# Shaping a minibinder against an EfeO-type cupredoxin-like domain

The target is an EfeO-type cupredoxin-like domain-containing protein from an Actinomycetes bacterium: MTKVRMFTLALAVGGSLALAACGGGNGGGGEGTTGPATETPATTAPTATTTGGPVVVTITAPSGAANSGFAEKSVSAPADTPFTIHFVNDDPGIPHNVQIFEGQDTSGEPIWAPEGDALITGPGEVDYEIPALPAGTYTFNCLAHPTTMVGTLTVS

We start from this 63-residue minibinder: QSSYYFNLLEFFERLVRENPDDYYEQFRRWYRENIEDDPEEFEQFYRTMYRRYLRRLLERLLQ

Here is the predicted structure of the unmutated complex.
Amino acid sequence: MTKVRMFTLALAVGGSLALAACGGGNGGGGEGTTGPATETPATTAPTATTTGGPVVVTITAPSGAANSGFAEKSVSAPADTPFTIHFVNDDPGIPHNVQIFEGQDTSGEPIWAPEGDALITGPGEVDYEIPALPAGTYTFNCLAHPTTMVGTLTVS
Amino acid sequence: QSSYYFNLLEFFERLVRENPDDYYEQFRRWYRENIEDDPEEFEQFYRTMYRRYLRRLLERLLQ
Repeated sequence: MTKVRMFTLALAVGGSLALAACGGGNGGGGEGTTGPATETPATTAPTATTTGGPVVVTITAPSGAANSGFAEKSVSAPADTPFTIHFVNDDPGIPHNVQIFEGQDTSGEPIWAPEGDALITGPGEVDYEIPALPAGTYTFNCLAHPTTMVGTLTVS
Repeated sequence: QSSYYFNLLEFFERLVRENPDDYYEQFRRWYRENIEDDPEEFEQFYRTMYRRYLRRLLERLLQ
């Protein structure tokens, strides 16, 4: 019996989308503003939400994550407080998960991993319930892609 | 709706139990077919899974 359940709704974004000024330019200029900016919207760094509910941190495996990594390279959570990782796997047909290590060394045992070392094949999502952690720096990775899908969890 | 939840530890335990002389190669093929074709990533993944398998086995023996 799996411990992963359908999830109704989780906050997908830690804040409002940074809005570039519309009107064909970035902000005040109408010309010469369209620099060679090859923007990938995947640079959003999600943060824990503060909307009065439980703390939720979103981690996303985008399409092609085995090569590009998680969308989030650095996330944060409050110390001594249980929190939820809302894991979204947008990588079609590829299994991913999240596990957490103390410090920066992922060669040892995680301090947290999904029950059964479970993987989620994309597209899909799951909520991981993380126990309260002491303040410090942690590393998260995908069990199946341990060196290419890595990020930092700062607990403070 | 959730898509495909996969209990990897139970899968690995079954693979070892049913294929004691061939489970490494079967697991390596499974990884290449379902995860990626990256031998270095596979070796780190395998080391983790084997270590967790051994811990689970010890826990059952101590029950």

Every structure described here, like every gain, loss or neutral effect, is a computational estimate rather than a measurement.

Picture the site in three parts. The binder's short strand lies along a strand edge of the target, G116 to T121. Its second and third helices meet the target loop from L143 to T148. Farther along the third helix, arginines face the target's acidic E109 and D117.

Each trial starts from the best design so far, which we call the reference, and is judged against it.

## The second helix and the target's H145 loop

Trial 1 is Q26R, in the binder's second helix, where the glutamine makes no lasting contact with the target. Our calculations indicate that Q26R is neutral toward complex formation. The binder shifts, but the arginine finds no partner either, which probably explains why the added charge matters little. We keep Q26.

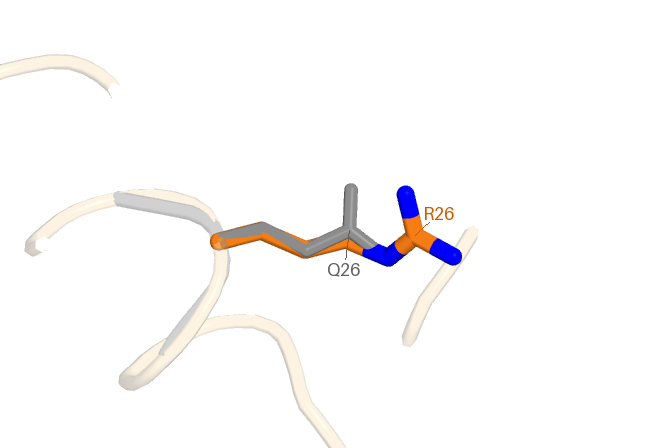
Binder Q26R, with the old side chain gray and the new one orange; target residues, blue in other close-ups, are too distant to be drawn. Only one of the repeated predictions is pictured each time, with dashes for its possible hydrogen bonds; only those that persist from model to model count as bonds in the text.

Trial 2 pairs L8A with I35V. Binder L8, in the first helix, makes a backbone hydrogen bond to target G116 and rests against D117, L119 and L143. Binder I35, in the second, touches target P95, A144 and H145. With L8A and I35V, we likely have a better binder than the reference.

A8 keeps the bond and the D117 contact, while V35 keeps P95 and H145. As the binder resettles, its Q44 reaches target P146 and its R52 forms a salt bridge with target E109. Smaller side chains may allow a better overall fit, though we cannot credit either alone. Both substitutions carry forward.

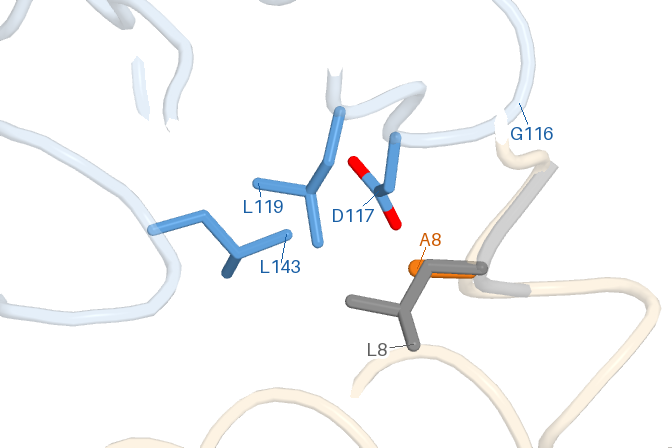
Binder L8A beside target G116, D117, L119 and L143, with the old binder laid onto the new pose.

Trial 3 combines Y31L and E41N. Binder Y31, in the second helix, hydrogen-bonds to the backbone of target A144. Binder E41, in the third, lies against the same loop and bonds to both backbone and side chain of target T147 and T148. What this variant is predicted to do to binding is reduce it sharply.

L31 loses touch with the target, and N41 gives up the bond to the T148 backbone. Removing a hydroxyl and a negative charge together plausibly loosens the hold on this loop. The reference stands.

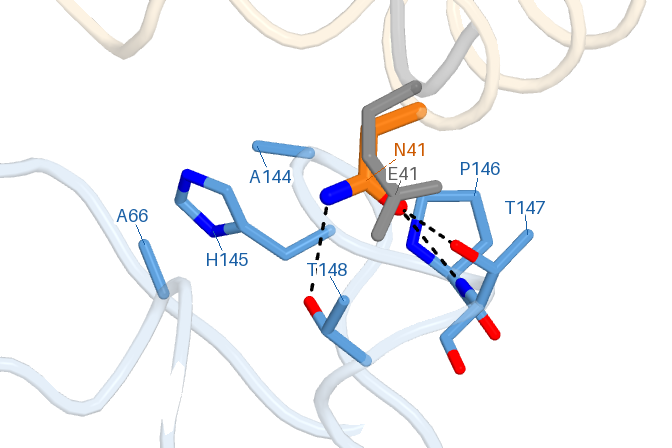
Binder E41N with target A66 and A144 through T148.

Trial 4 tries Y31F with E36Q. The tyrosine supplies that bond to target A144, and E36, in a binder loop, leans on target H145. As for this pair, the design ends up binding far worse in the model.

Q36 keeps H145 and adds a bond to the backbone of target A66, but F31 only grazes A144. Since phenylalanine is tyrosine without the hydroxyl, the lost hydrogen bond is the natural suspect, although E36Q may contribute. We keep neither.

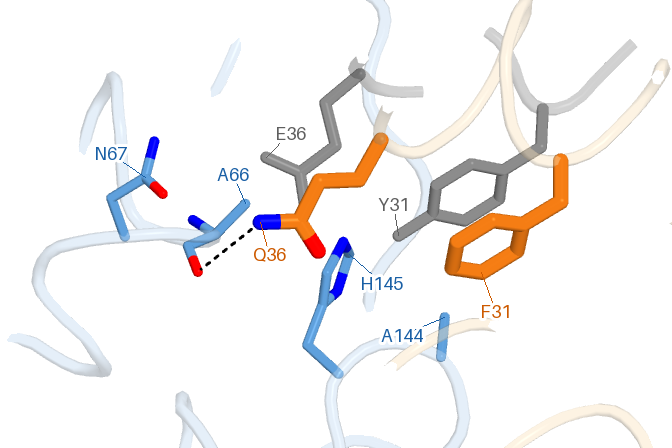
Binder E36Q and Y31F near target A66, N67, A144 and H145.

Trial 5 is E41R alone, reversing the charge of the binder residue that holds target T147 and T148. Our calculations indicate that E41R strongly disfavors complex formation.

The arginine bonds instead to target N67 and the backbone of A66. It still touches T148, but the hydrogen bonds to both threonines are gone. A carboxylate can accept bonds from backbone amides and hydroxyls, whereas arginine is a longer side chain and a donor, so it probably cannot serve this loop. E41 stays.

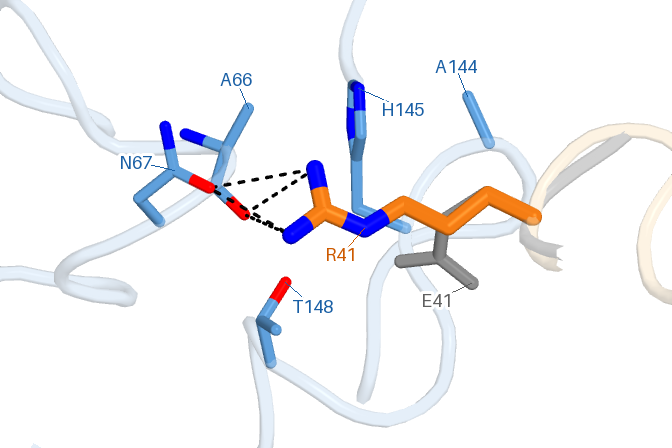
Binder E41R in an overlay with target A66, N67, A144, H145 and T148.

## The binder's periphery and the target's acidic patch

Trial 6 makes S3A, near the binder's amino terminus, and Y23H, in its second helix. Neither original residue has a steady partner on the target. With S3A and Y23H, the binder is likely on par with the reference.

Neither replacement engages the target. Elsewhere, binder Y5 gains contacts while Y4 and R52 lose some, and these changes may balance out. The reference is unchanged.

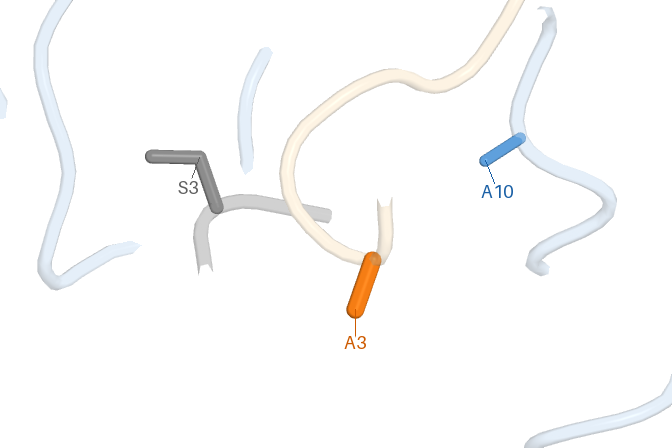
Binder S3A in an overlay with target A10.

Trial 7 is R51K, in the third helix. Binder R51 bonds to the backbone of target G108 and forms a salt bridge with E109. What R51K does to predicted binding is essentially nothing.

The lysine merely brushes target S107, and binder R52 also loses its bridge to E109. Perhaps these interactions are worth little, as is common for charged pairs that compete with water. We stay with R51.

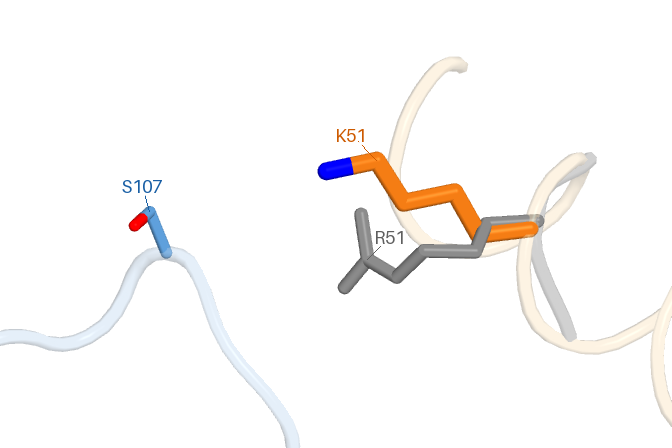
Binder R51K in an overlay with target S107.

Trial 8 joins S3D to R52A. Binder S3 has no regular contact, but R52, in the third helix, bonds to target Q99, bridges to E109 and D117, and lies against P110. As for these substitutions, the design ends up with weaker predicted binding.

D3 remains unengaged, and A52 scarcely reaches D117. The likelier cause is losing the arginine, whose length and charge let it serve several partners at once. Both edits are dropped.

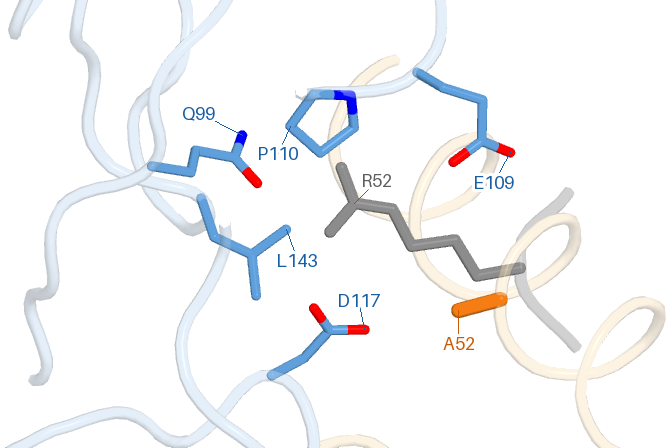
Binder R52A facing target Q99, E109, P110, D117 and L143.

Trial 9 changes two third-helix residues, with F45R and R52Q. Binder F45 covers target L143 and A144, and R52 holds the network around target D117. Our calculations indicate that the pair strongly disfavors complex formation.

No reliable bound arrangement emerges, so we have no new contacts to interpret. Placing a charge against a nonpolar patch could hurt, as could removing one from beside the acidic patch. We return to the reference.

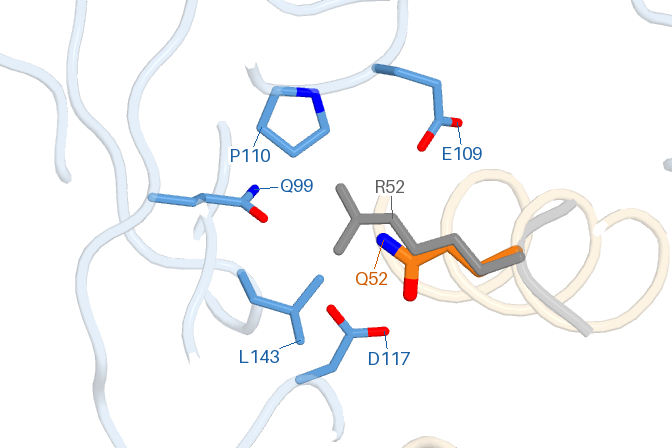
Binder R52Q laid onto the earlier design's pose, with target Q99, E109, P110, D117 and L143.

## The strand edge and the third helix

Trial 10 is N7S, in the binder's strand, where the asparagine rests against target G116. With N7S, we likely have a better binder than the reference.

The serine adds a hydrogen bond to the G116 backbone. Its neighbors gain too: binder F6 reaches target P95, and binder A8 touches target L119 and bonds backbone to backbone with D117. A short polar side chain seems to let the two chains pair more snugly. Here a single substitution earns the credit, and S7 joins the reference.

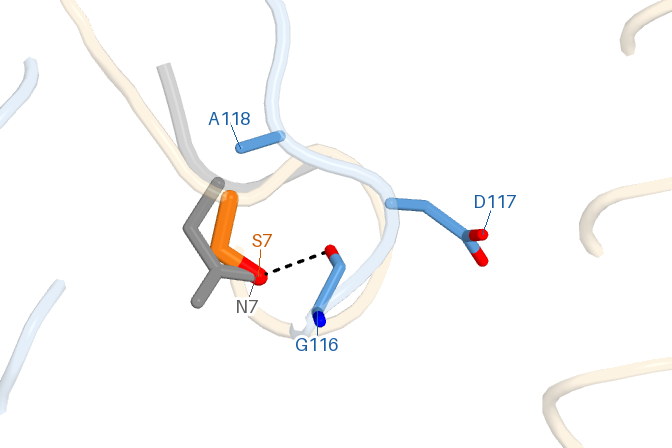
Binder N7S in an overlay with target G116, D117 and A118.

Trial 11 brings E41D and M49L, both in the third helix. Binder E41 holds target T147 and T148, while M49 touches target L143. What this variant is expected to do to binding is reduce it greatly.

D41 retains most of the hydrogen bonds but misses the T148 backbone. L49 sits against target D117 instead of L143, and binder R51 loses its bond to target G108. The cost could come from the incomplete hold on the loop in this pose, from lost nonpolar contact, or from both. The pair is set aside.

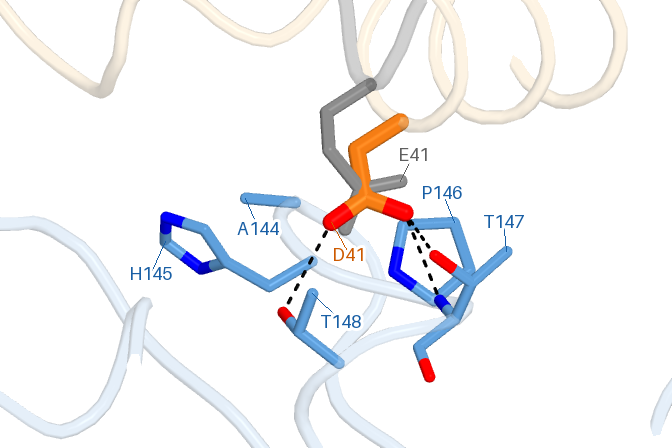
Binder E41D against the target loop from A144 to T148.

Trial 12 tests Y5N and Q44K. On the binder's strand, Y5 touches target A118 and V126; on its third helix, Q44 touches target P146. As for Y5N with Q44K, the modelled design ends up binding about as well as before.

N5 contacts target I120, and K44 spans P146 and T147, while binder Y4 stops resting on target T121. Position 5 apparently can do without a ring, at least in this combination. Neither edit is retained.

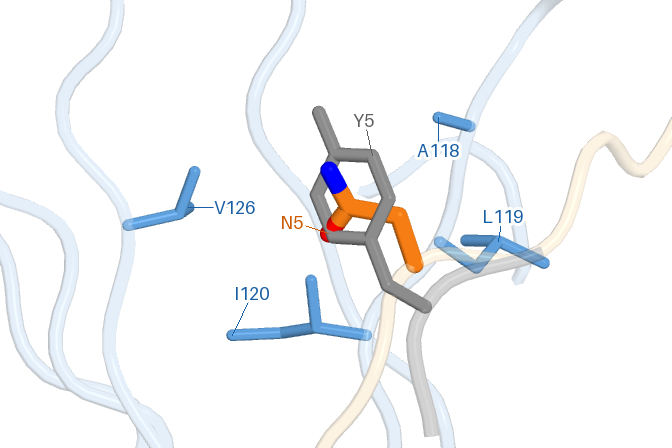
Binder Y5N in an overlay with target A118, L119, I120 and V126.

Trial 13 makes F6R and R55L. Binder F6 lies on target P95 and L119 and pairs with the L119 backbone. Binder R55, in the third helix, bridges to target E109. Our calculations indicate that these substitutions heavily disfavor complex formation.

R6 hardly meets A118 and L119, the backbone bond disappears, and binder Y5 and L9 lose contacts as well. L55 touches E109 but cannot pair with its charge. A disrupted strand pairing is a plausible cause, though the missing salt bridge may share the blame. The reference holds.

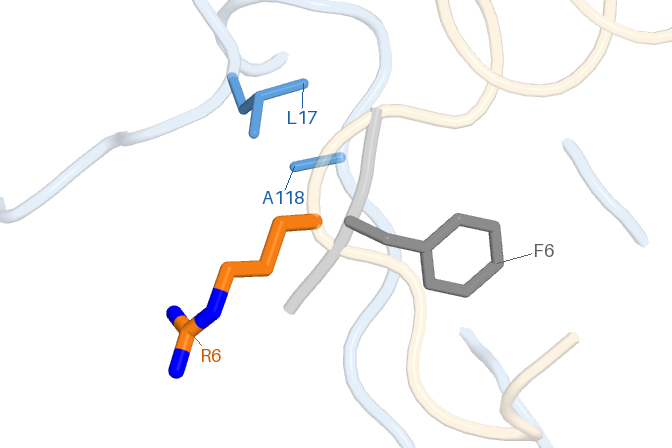
Binder F6R in an overlay with target L17 and A118.

## The amino terminus and the contacts around the target loop

Trial 14 combines S3N, Y4H, T48I and L61M. Binder Y4 rests on target T121 and pairs with its backbone, and T48, in the third helix, touches target L143. Binder S3 and L61 have no stable partners. With all four, the binder is likely on par with the reference.

H4 preserves the backbone bond, I48 touches L143 and P146, and N3 and M61 stay unengaged. The tolerance makes sense if position 4 works mainly through its backbone and isoleucine covers the same patch as threonine. None carries forward.

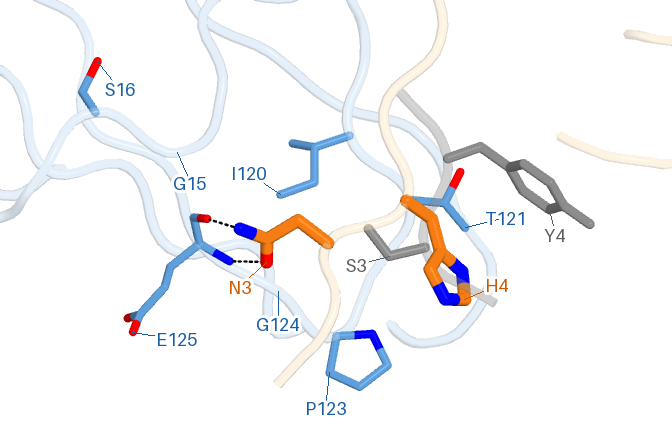
Binder Y4H and S3N with target residues including I120, T121, P123, G124 and E125.

Trial 15 introduces Y31K, F45L, R60K and L61F. Binder Y31 bonds to target A144, and F45 covers target L143 and A144. Near the binder's far end, R60 just grazes target V4 and L61 makes no steady contact. What this variant does to computed binding is reduce it steeply.

K31 loses the hydrogen bond, L45 keeps only L143, and K60 and F61 have no lasting contacts. We can suspect the weakened hold around A144, especially as every variant lacking Y31 has fared badly, though always with other edits present. We discard the set.

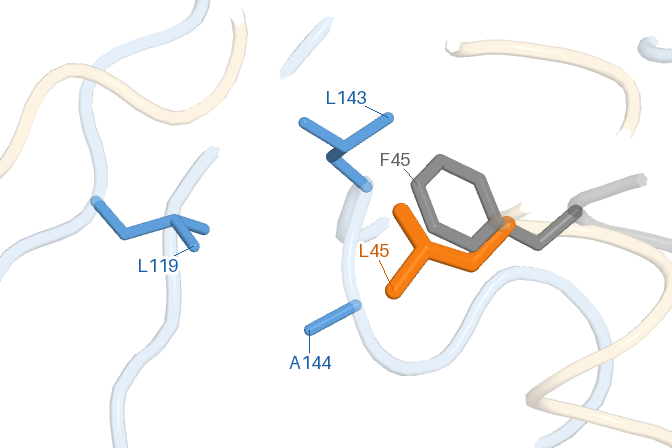
Binder F45L beside target L119, L143 and A144.

Trial 16 makes S3D, F6Y, E10A and E36A. Binder F6 contacts target P95 and L119, and E36 contacts target H145; binder S3 and the first helix's E10 have no steady partners. As for this set, the design ends up with about the same predicted binding.

Y6 loses P95 but still lies on L119 and pairs with its backbone. A36 only skims H145, and D3 and A10 stay unengaged. This suggests that another aromatic residue can serve at position 6, and that the glutamate at 36 is dispensable. We keep the reference.

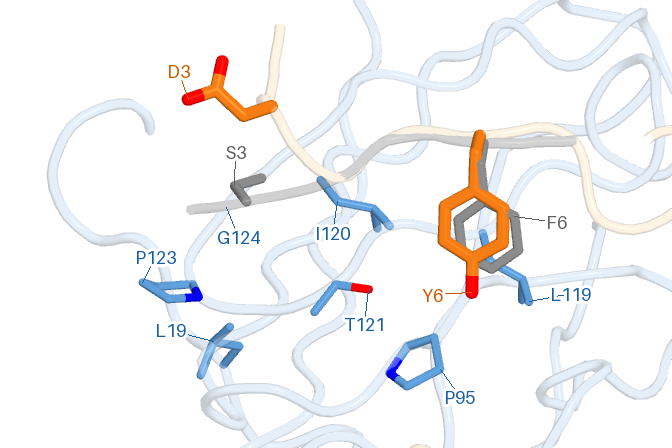
Binder F6Y and S3D with target residues including P95, L119, I120 and T121.

Trial 17 is S2L, in the binder's opening loop, where the serine has no persistent target contact. Our calculations indicate that S2L is neutral toward complex formation. The pose moves, but the leucine finds no surface to settle on, so it presumably buries little. The reference stays as it is.

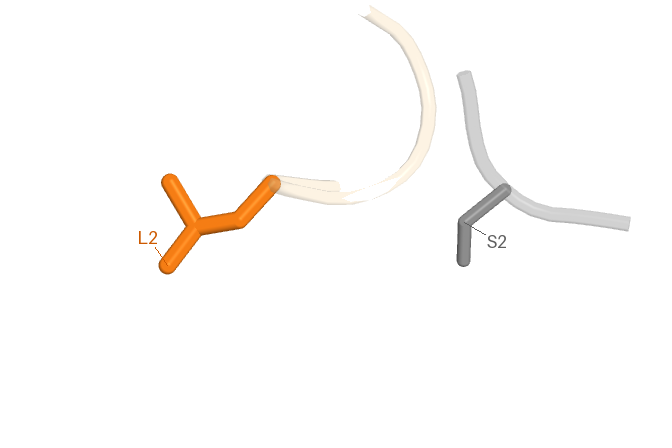
Binder S2L in an overlay, with no target residue near enough to draw.

Trial 18 combines S2L, S3P, E36G and E41D. Binder S2 and S3 lack steady contacts, E36 leans on target H145, and E41 holds target T147 and T148. With these four, we likely have a better binder than the reference.

L2 now lies against target P95 and T121, and the backbone of P3 bonds to T121. Binder Y4 reaches target G124 and E125, although A8 and L9 give up some contact with target G116. G36 scarcely meets H145, but the backbone of binder V35 now bonds to that histidine. D41 bonds to backbone and side chain of both threonines, including the T148 backbone it misses in trial 11.

Proline may steady the terminus so that leucine can land, and glycine may let the binder's loop accommodate the shorter acid. We cannot separate these contributions, and all four carry forward.

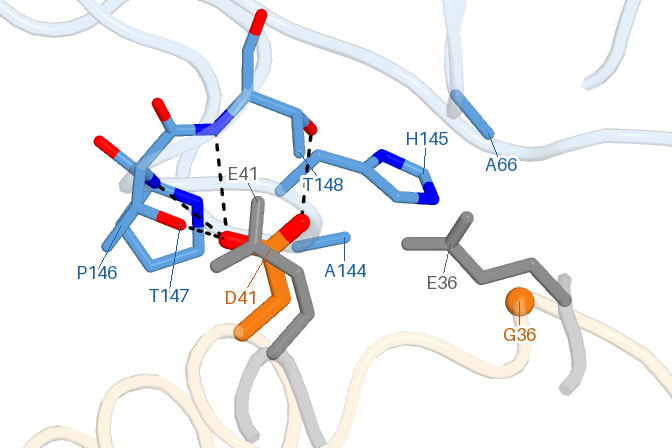
Binder E41D and E36G with target A66 and A144 through T148.

## The whole interface

That design is the best overall, and is predicted to bind far better than the start, with a confidently modelled interface. It carries S2L, S3P, N7S, L8A, I35V, E36G and E41D.

Its sequence is: QLPYYFSALEFFERLVRENPDDYYEQFRRWYRENVGDDPEDFEQFYRTMYRRYLRRLLERLLQ

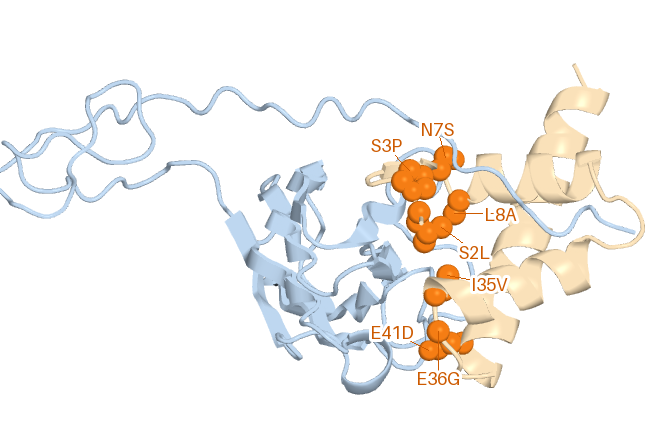
The final complex, with the target pale blue, the binder pale orange, and side chains that differ from the start as orange spheres.

So what does this target want? Along its strand edge, the predictions favor backbone pairing supported by an aromatic residue at binder position 6, serine at 7 and, alongside valine at 35, alanine at 8. Leucine at 2 is neutral alone, but engages the target in combination with P3, G36 and D41.

At the target's L143 to T148 loop, they favor tyrosine at binder position 31 for its hydroxyl, phenylalanine at 45 and methionine at 49 for nonpolar cover, and an acid at 41 that reaches both threonine backbones. Glutamate does this, and aspartate can in a suitable context. At the acidic patch, they favor arginine at binder position 52, while 51 tolerates lysine.

The predictions argue against arginine at binder position 41 and, from combined edits, against arginine at 6 or 45 and the loss of Y31 or R52. They offer little reward for changing residues that remain away from the target.